The target is a PqqD family protein from Bacteroidales.

Target sequence (residues cited without a prefix): MKIKEGYKIRNIAGEHVIVSIGTLNVNLTKVVSLNPSSVWLWEQLSGTEFDAGRVADLLTEHYEVERPTALADAETWIAQLRKAELIEE

Starting antibody Fv (heavy chain H:, light chain L:, each numbered sequentially): VH: QVQLVQSGAEVKKPGASVKVSCKGSGYDDTAPWVHWVRQAPGQRLEWIGEIHPRSGVTKYNQKFKGRVTLTVDISASTAYMELSSLRSEDTAVYYCARPEGILSPPDFDIWGQGTLVTVSS VL: DVVMTQSPLSLPVTPGEPASISCRSSQSIDGKRGPNQFNWYLQKPGQSPQLLIYGVSNRASGVPDRFSGSGSGTDFTLKISRVEAEDVGVYYCMQGRGRRLTFGQGTKVEIK

All structures and effects on binding are computational predictions, not measurements.

Round 1 introduces H:p.His52Arg + H:p.Ile102Thr, and the modelled interaction gets much weaker. In the starting design, H:His52 in CDR-H2 rests on Ala72 and hydrogen-bonds to its backbone and to Thr76. H:Ile102 in CDR-H3 lies against Thr76 and Trp77, with a backbone hydrogen bond to Asn35. Arginine may be too long for the first site and threonine too polar for the second, but the variant cannot be placed reliably and the effects are not separable. The starting design remains the template.

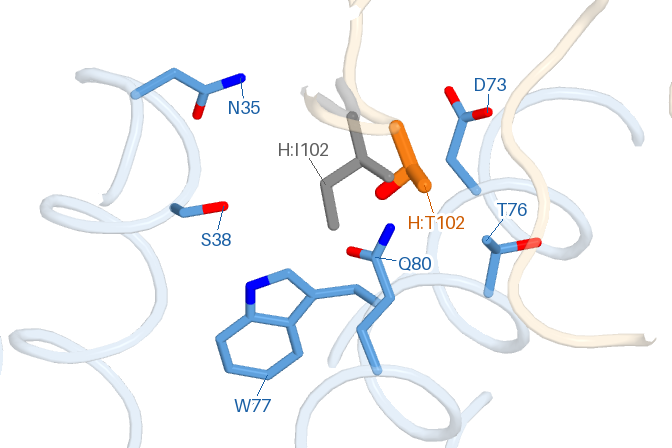
H:p.Ile102Thr, with the old side chain in gray, the new one in orange and target residues, including Asn35, Thr76 and Trp77, in blue. The close-ups each come from a single predicted structure, whose polar contacts are dashed; the text goes by what most predictions agree on, which may be fewer bonds.

In round 2, H:p.Asp29Leu + H:p.His52Gln + L:p.Arg97Lys + L:p.Arg99Leu greatly weakens the modelled interaction. In the template, H:Asp29 touches Ala79 and H:His52 bridges Ala72 and Thr76, while in CDR-L3, L:Arg97 forms a salt bridge with Glu64 and L:Arg99 meets Thr69. No dependable binding geometry emerges, so it is unclear which disturbance matters most.

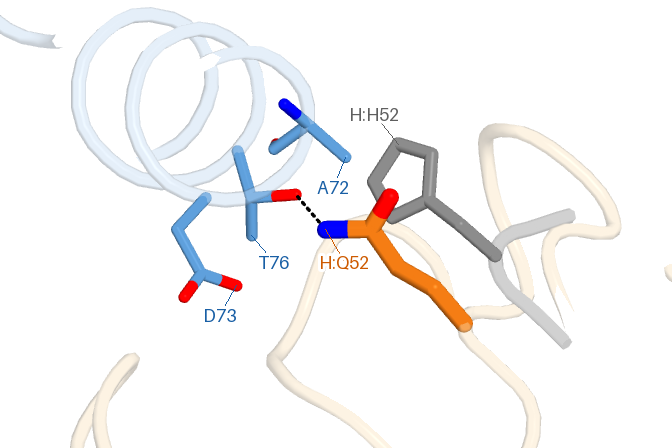
H:p.His52Gln beside Ala72, Asp73 and Thr76.

Round 3 tests H:p.Leu103Lys, which gives a weaker modelled interaction. The CDR-H3 leucine nestles among Ser37, Leu41, Leu59 and Asp73. Lysine lies against Asn35 instead, and H:Asp29 loses contact with Ala79. The partly hydrophobic site probably accommodates a charged side chain poorly, despite the nearby aspartate.

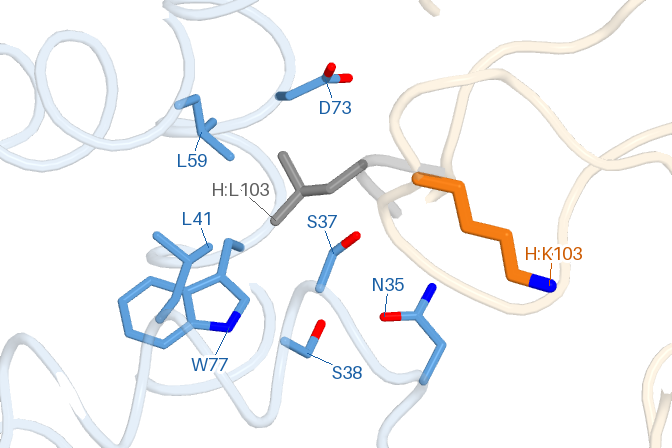
H:p.Leu103Lys with Asn35, Ser37, Leu41, Leu59 and Asp73.

With L:p.Lys32Arg in round 4, the modelled interaction is essentially unchanged. This CDR-L1 lysine only grazes Glu64, and arginine only grazes His62, consistent with a peripheral position that accepts either positive side chain. The template is retained.

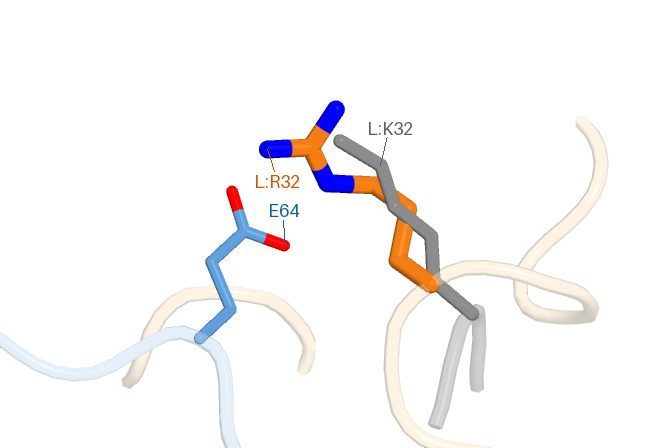
L:p.Lys32Arg near Glu64.

Round 5 combines H:p.Ile102Leu + L:p.Gly98Phe, and the modelled interaction weakens. Leucine preserves the hydrophobicity of H:Ile102 but changes its branching beside Thr76 and Trp77. Phenylalanine adds bulk in CDR-L3, where glycine scarcely reached Glu64. Either could spoil the fit, but the predicted placement is too uncertain to show how.

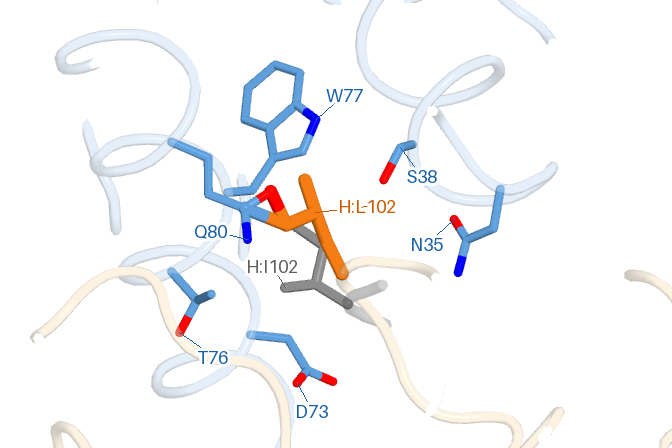
H:p.Ile102Leu with Asn35, Asp73, Thr76 and Trp77.

In round 6, H:p.Trp33Tyr + H:p.Leu103Ile + H:p.Ser104Gly + L:p.Gly34Arg yields a weaker modelled interaction. In CDR-H1, H:Tyr33 keeps the tryptophan's hydrogen bond to Asp73 but not its contacts with Thr69 and Ala72. H:Ile103 retains the leucine's neighbours, adding Trp77 and a backbone hydrogen bond to Asn35. H:Gly104 stays marginal, and L:Arg34 bonds to His62 backbone to backbone. Elsewhere, H:Asp29 leaves Ala79 and H:Thr30 leaves Lys83. The CDR-H1 losses may outweigh the gains, although no substitution is isolated.

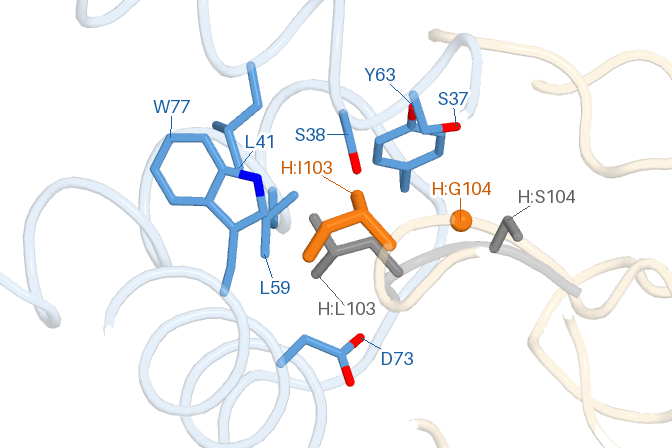
H:p.Leu103Ile + H:p.Ser104Gly among Ser37, Leu41, Leu59, Tyr63, Asp73 and Trp77.

Round 7 introduces H:p.Arg54Lys, and the modelled interaction gets stronger. Neither residue makes a persistent target contact from this CDR-H2 position, so the contacts do not explain the gain. The variant becomes the template.

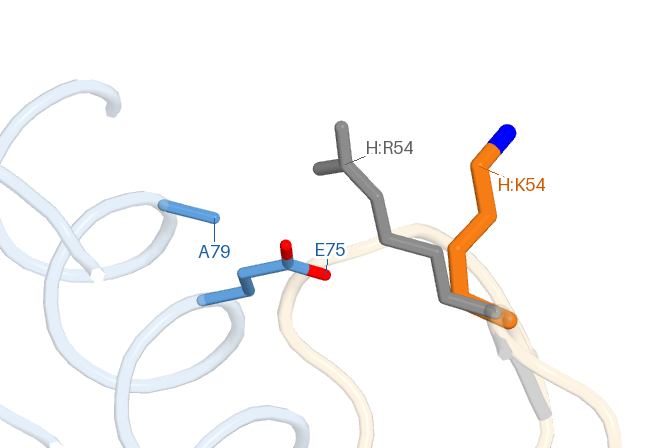
H:p.Arg54Lys near Glu75 and Ala79.

In round 8, L:p.Lys32Ser + L:p.Gly34Ile + L:p.Gln37Thr + L:p.Phe38Leu strengthens the modelled interaction. All four lie in CDR-L1. L:Gly34 shares a backbone hydrogen bond with His62 in the current template, whereas isoleucine leans on Glu64. L:Ser32 brushes His62, and L:Thr37 and L:Leu38 make no lasting contact. The unchanged L:Arg33 gains hydrogen bonds to the backbones of Tyr63 and Glu64, suggesting that the set seats CDR-L1 better against this target loop. All four are carried forward.

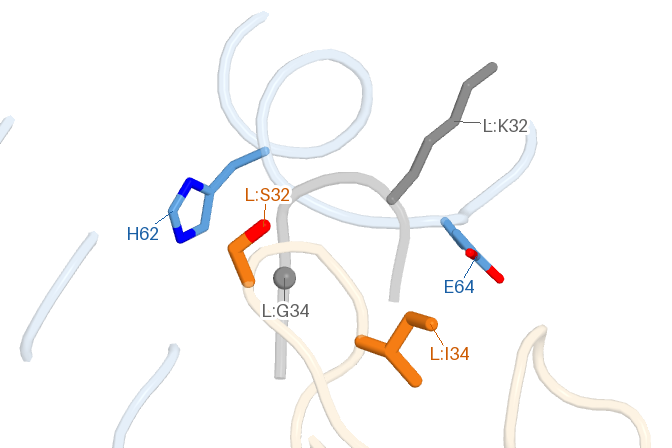
L:p.Gly34Ile + L:p.Lys32Ser beside His62 and Glu64.

Round 9 tests H:p.Trp33Arg, which makes the modelled interaction much weaker. Tryptophan covers Thr69 and Ala72 while hydrogen-bonding to Asp73. Arginine could in principle pair with that aspartate, yet no reliable complex is predicted. Together with the tyrosine variant, this suggests that the site needs the broad indole ring as well as a hydrogen-bond donor.

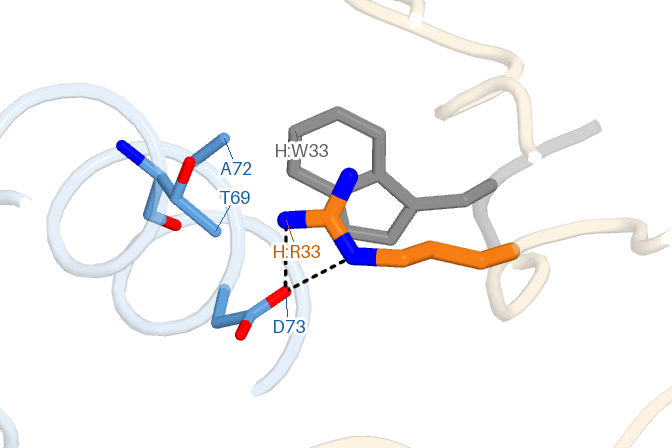
H:p.Trp33Arg with Thr69, Ala72 and Asp73.

With H:p.Pro32Phe + H:p.Asp107Glu in round 10, the modelled interaction grows stronger. Neither original residue consistently reaches the target. H:Phe32 in CDR-H1 now lies across the helical residues Thr76, Ala79 and Gln80, and the longer H:Glu107 in CDR-H3 hydrogen-bonds to Asn35. The antibody shifts: H:Trp33 and the H:Ala31 backbone engage Thr76, and H:Lys54 forms a salt bridge with Glu75. In exchange, H:Asp29 and H:Thr30 release Ala79, and H:Thr30 loses its backbone bond to Gln80. Both the aromatic surface and the added reach plausibly contribute, and the pair enters the template.

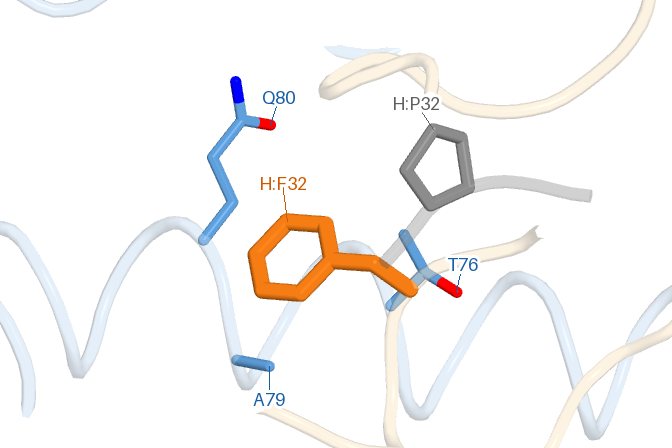
H:p.Pro32Phe with Thr76, Ala79 and Gln80.

Round 11 applies H:p.Asp29Pro + L:p.Ser32Gly + L:p.Arg59Gln + L:p.Arg99His, and the modelled interaction weakens sharply. The first two substitutions remove only glancing contacts. In CDR-L2, glutamine loses the hydrogen bonds that L:Arg59 made to the backbones of Ala13 and Gly14. L:His99 still touches Thr69 but lacks the salt bridge to Asp73 that arginine makes in this template. The H:Glu100 salt bridge with Lys83 and the L:Asn36 bond to the Ser37 backbone also disappear. These polar losses probably outweigh new contacts at Pro68 and Gln80.

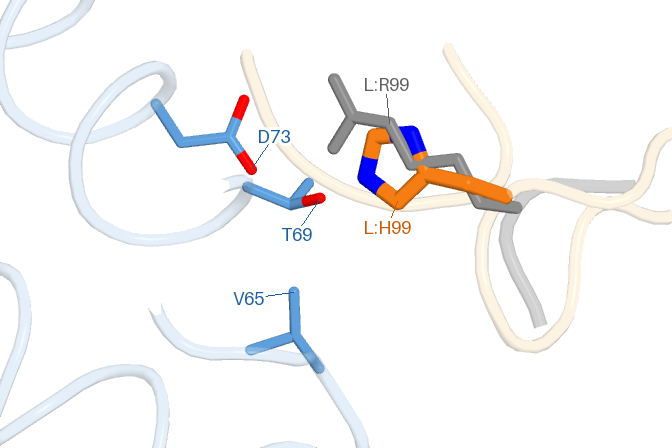
L:p.Arg99His beside Val65, Thr69 and Asp73.

In round 12, H:p.Pro99Gly leaves the modelled interaction weaker. Neither residue has a stable target contact, but the antibody repositions. It gains contacts with Val65, Glu66 and Pro68, while H:Ala31 loses its bond to Thr76 and H:Phe32 leaves Thr76 and Ala79. Proline may act indirectly, holding CDR-H3 in a shape that flexible glycine does not maintain.

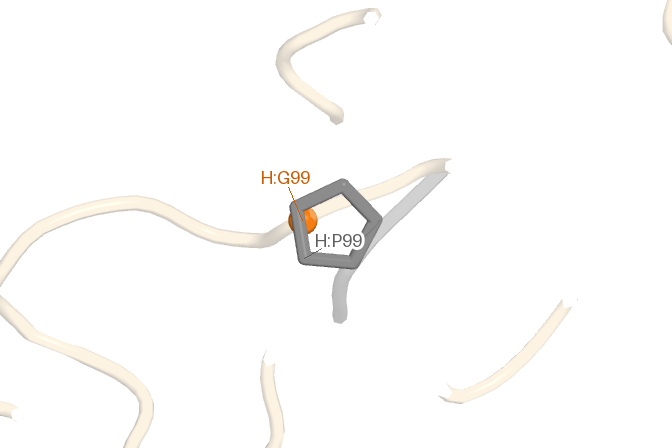
H:p.Pro99Gly, with the old binder superimposed on the new pose and no target residue near enough to draw.

Round 13 combines H:p.Ala31Arg + H:p.Leu103Asn + L:p.Arg33Ile + L:p.Ser61Asn, giving a far weaker modelled interaction. H:Leu103 contacts Ser37, Leu59, Tyr63, Val65 and Asp73 in the template, whereas asparagine only skims Ser37 and Asp73. L:Ile33 touches Trp40 and His62 but forfeits the arginine's hydrogen bonds to the backbones of Glu61, Tyr63 and Glu64. H:Arg31 keeps the backbone bond to Thr76 and adds Ala79, while L:Asn61 remains marginal near Glu15. The losses at H:103 and L:33 are the likeliest causes, the former echoing round 3, but their shares are unresolved.

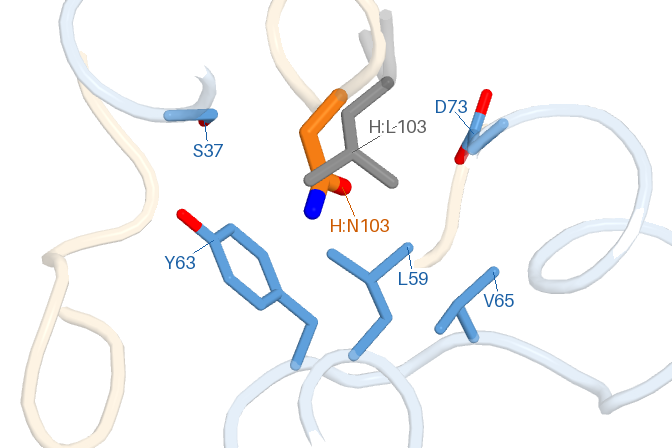
H:p.Leu103Asn among Ser37, Leu59, Tyr63, Val65 and Asp73.

With H:p.His52Leu in round 14, the modelled interaction becomes much weaker. Leucine still touches Ala72 but cannot reproduce the histidine's hydrogen bonds to the Ala72 backbone and Thr76. H:Phe32 also loses Thr76 and Gln80, and the H:Lys54 salt bridge with Glu75 breaks. The histidine's polar contacts appear to help align its neighbours on the helix.

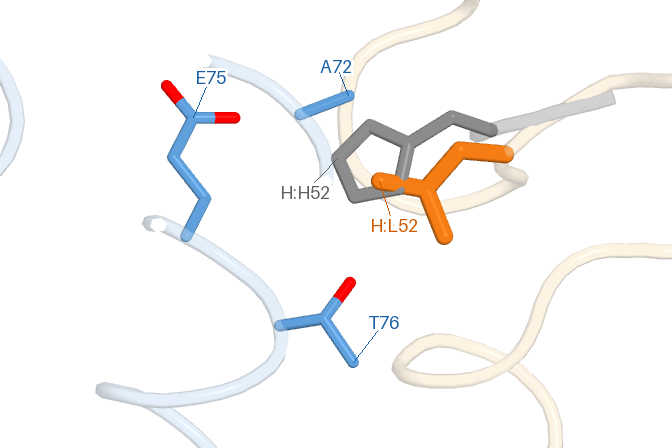
H:p.His52Leu beside Ala72, Glu75 and Thr76.

Round 15 tests H:p.His52Met, which greatly weakens the modelled interaction. Methionine reaches both Ala72 and Thr76 but hydrogen-bonds to neither. The antibody moves, returning H:Thr30 to Ala79 and Gln80, while H:Ala31 and H:Trp33 lose their Thr76 contacts and H:Phe32 leaves Ala79. Nonpolar contact with the same partners seems insufficient to replace the imidazole.

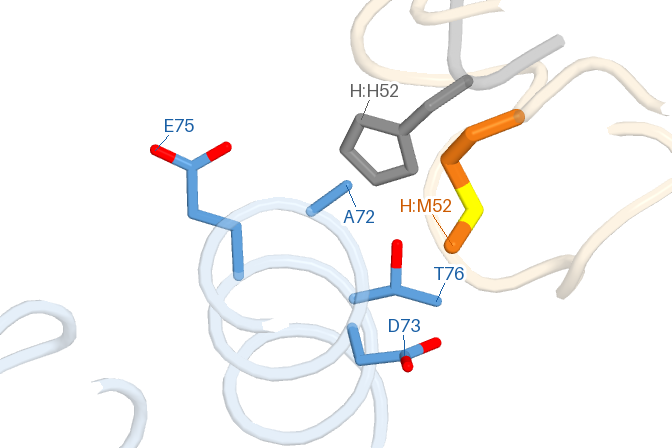
H:p.His52Met with Ala72, Asp73, Glu75 and Thr76.

The best design overall is the template established in round 10, whose modelled interaction is much stronger than that of the start and whose interface is confidently predicted. It carries H:p.Pro32Phe + H:p.Arg54Lys + H:p.Asp107Glu + L:p.Lys32Ser + L:p.Gly34Ile + L:p.Gln37Thr + L:p.Phe38Leu.

Final sequence: VH: QVQLVQSGAEVKKPGASVKVSCKGSGYDDTAFWVHWVRQAPGQRLEWIGEIHPKSGVTKYNQKFKGRVTLTVDISASTAYMELSSLRSEDTAVYYCARPEGILSPPEFDIWGQGTLVTVSS VL: DVVMTQSPLSLPVTPGEPASISCRSSQSIDGSRIPNTLNWYLQKPGQSPQLLIYGVSNRASGVPDRFSGSGSGTDFTLKISRVEAEDVGVYYCMQGRGRRLTFGQGTKVEIK

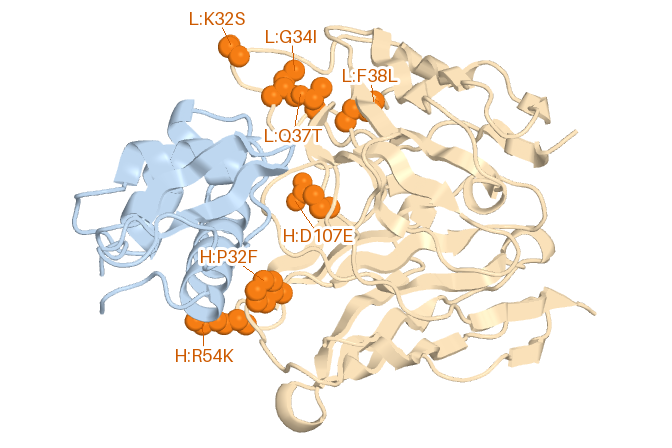
The whole final complex, with the target in pale blue, the binder in pale orange and side chains that differ from the start as orange spheres.

The predictions favor a binder that covers the target helix from Thr69 to Lys83 with rings and well-placed hydrogen bonds. The clearest preferences are histidine at H:52, bonding to Ala72 and Thr76, and tryptophan at H:33, bonding to Asp73. Phenylalanine at H:32 is favored jointly with glutamate at H:107. In CDR-H3, aliphatic H:Ile102 and H:Leu103 suit the patch around Leu59, Val65 and Trp77, with H:Pro99 probably supporting the loop.

Around this core, the favored design pairs H:Lys54 with Glu75, H:Glu100 with Lys83, L:Arg97 with Glu64 and L:Arg99 with Asp73. L:Arg59 and, within the remodelled CDR-L1, L:Arg33 bond to the target backbone. Most of these outer positions are not tested individually. The predictions disfavor charged or polar residues at H:103, glycine at H:99, the tested replacements of H:Trp33 and H:His52, and combinations that strip away the light chain's polar contacts, even when new contacts form elsewhere.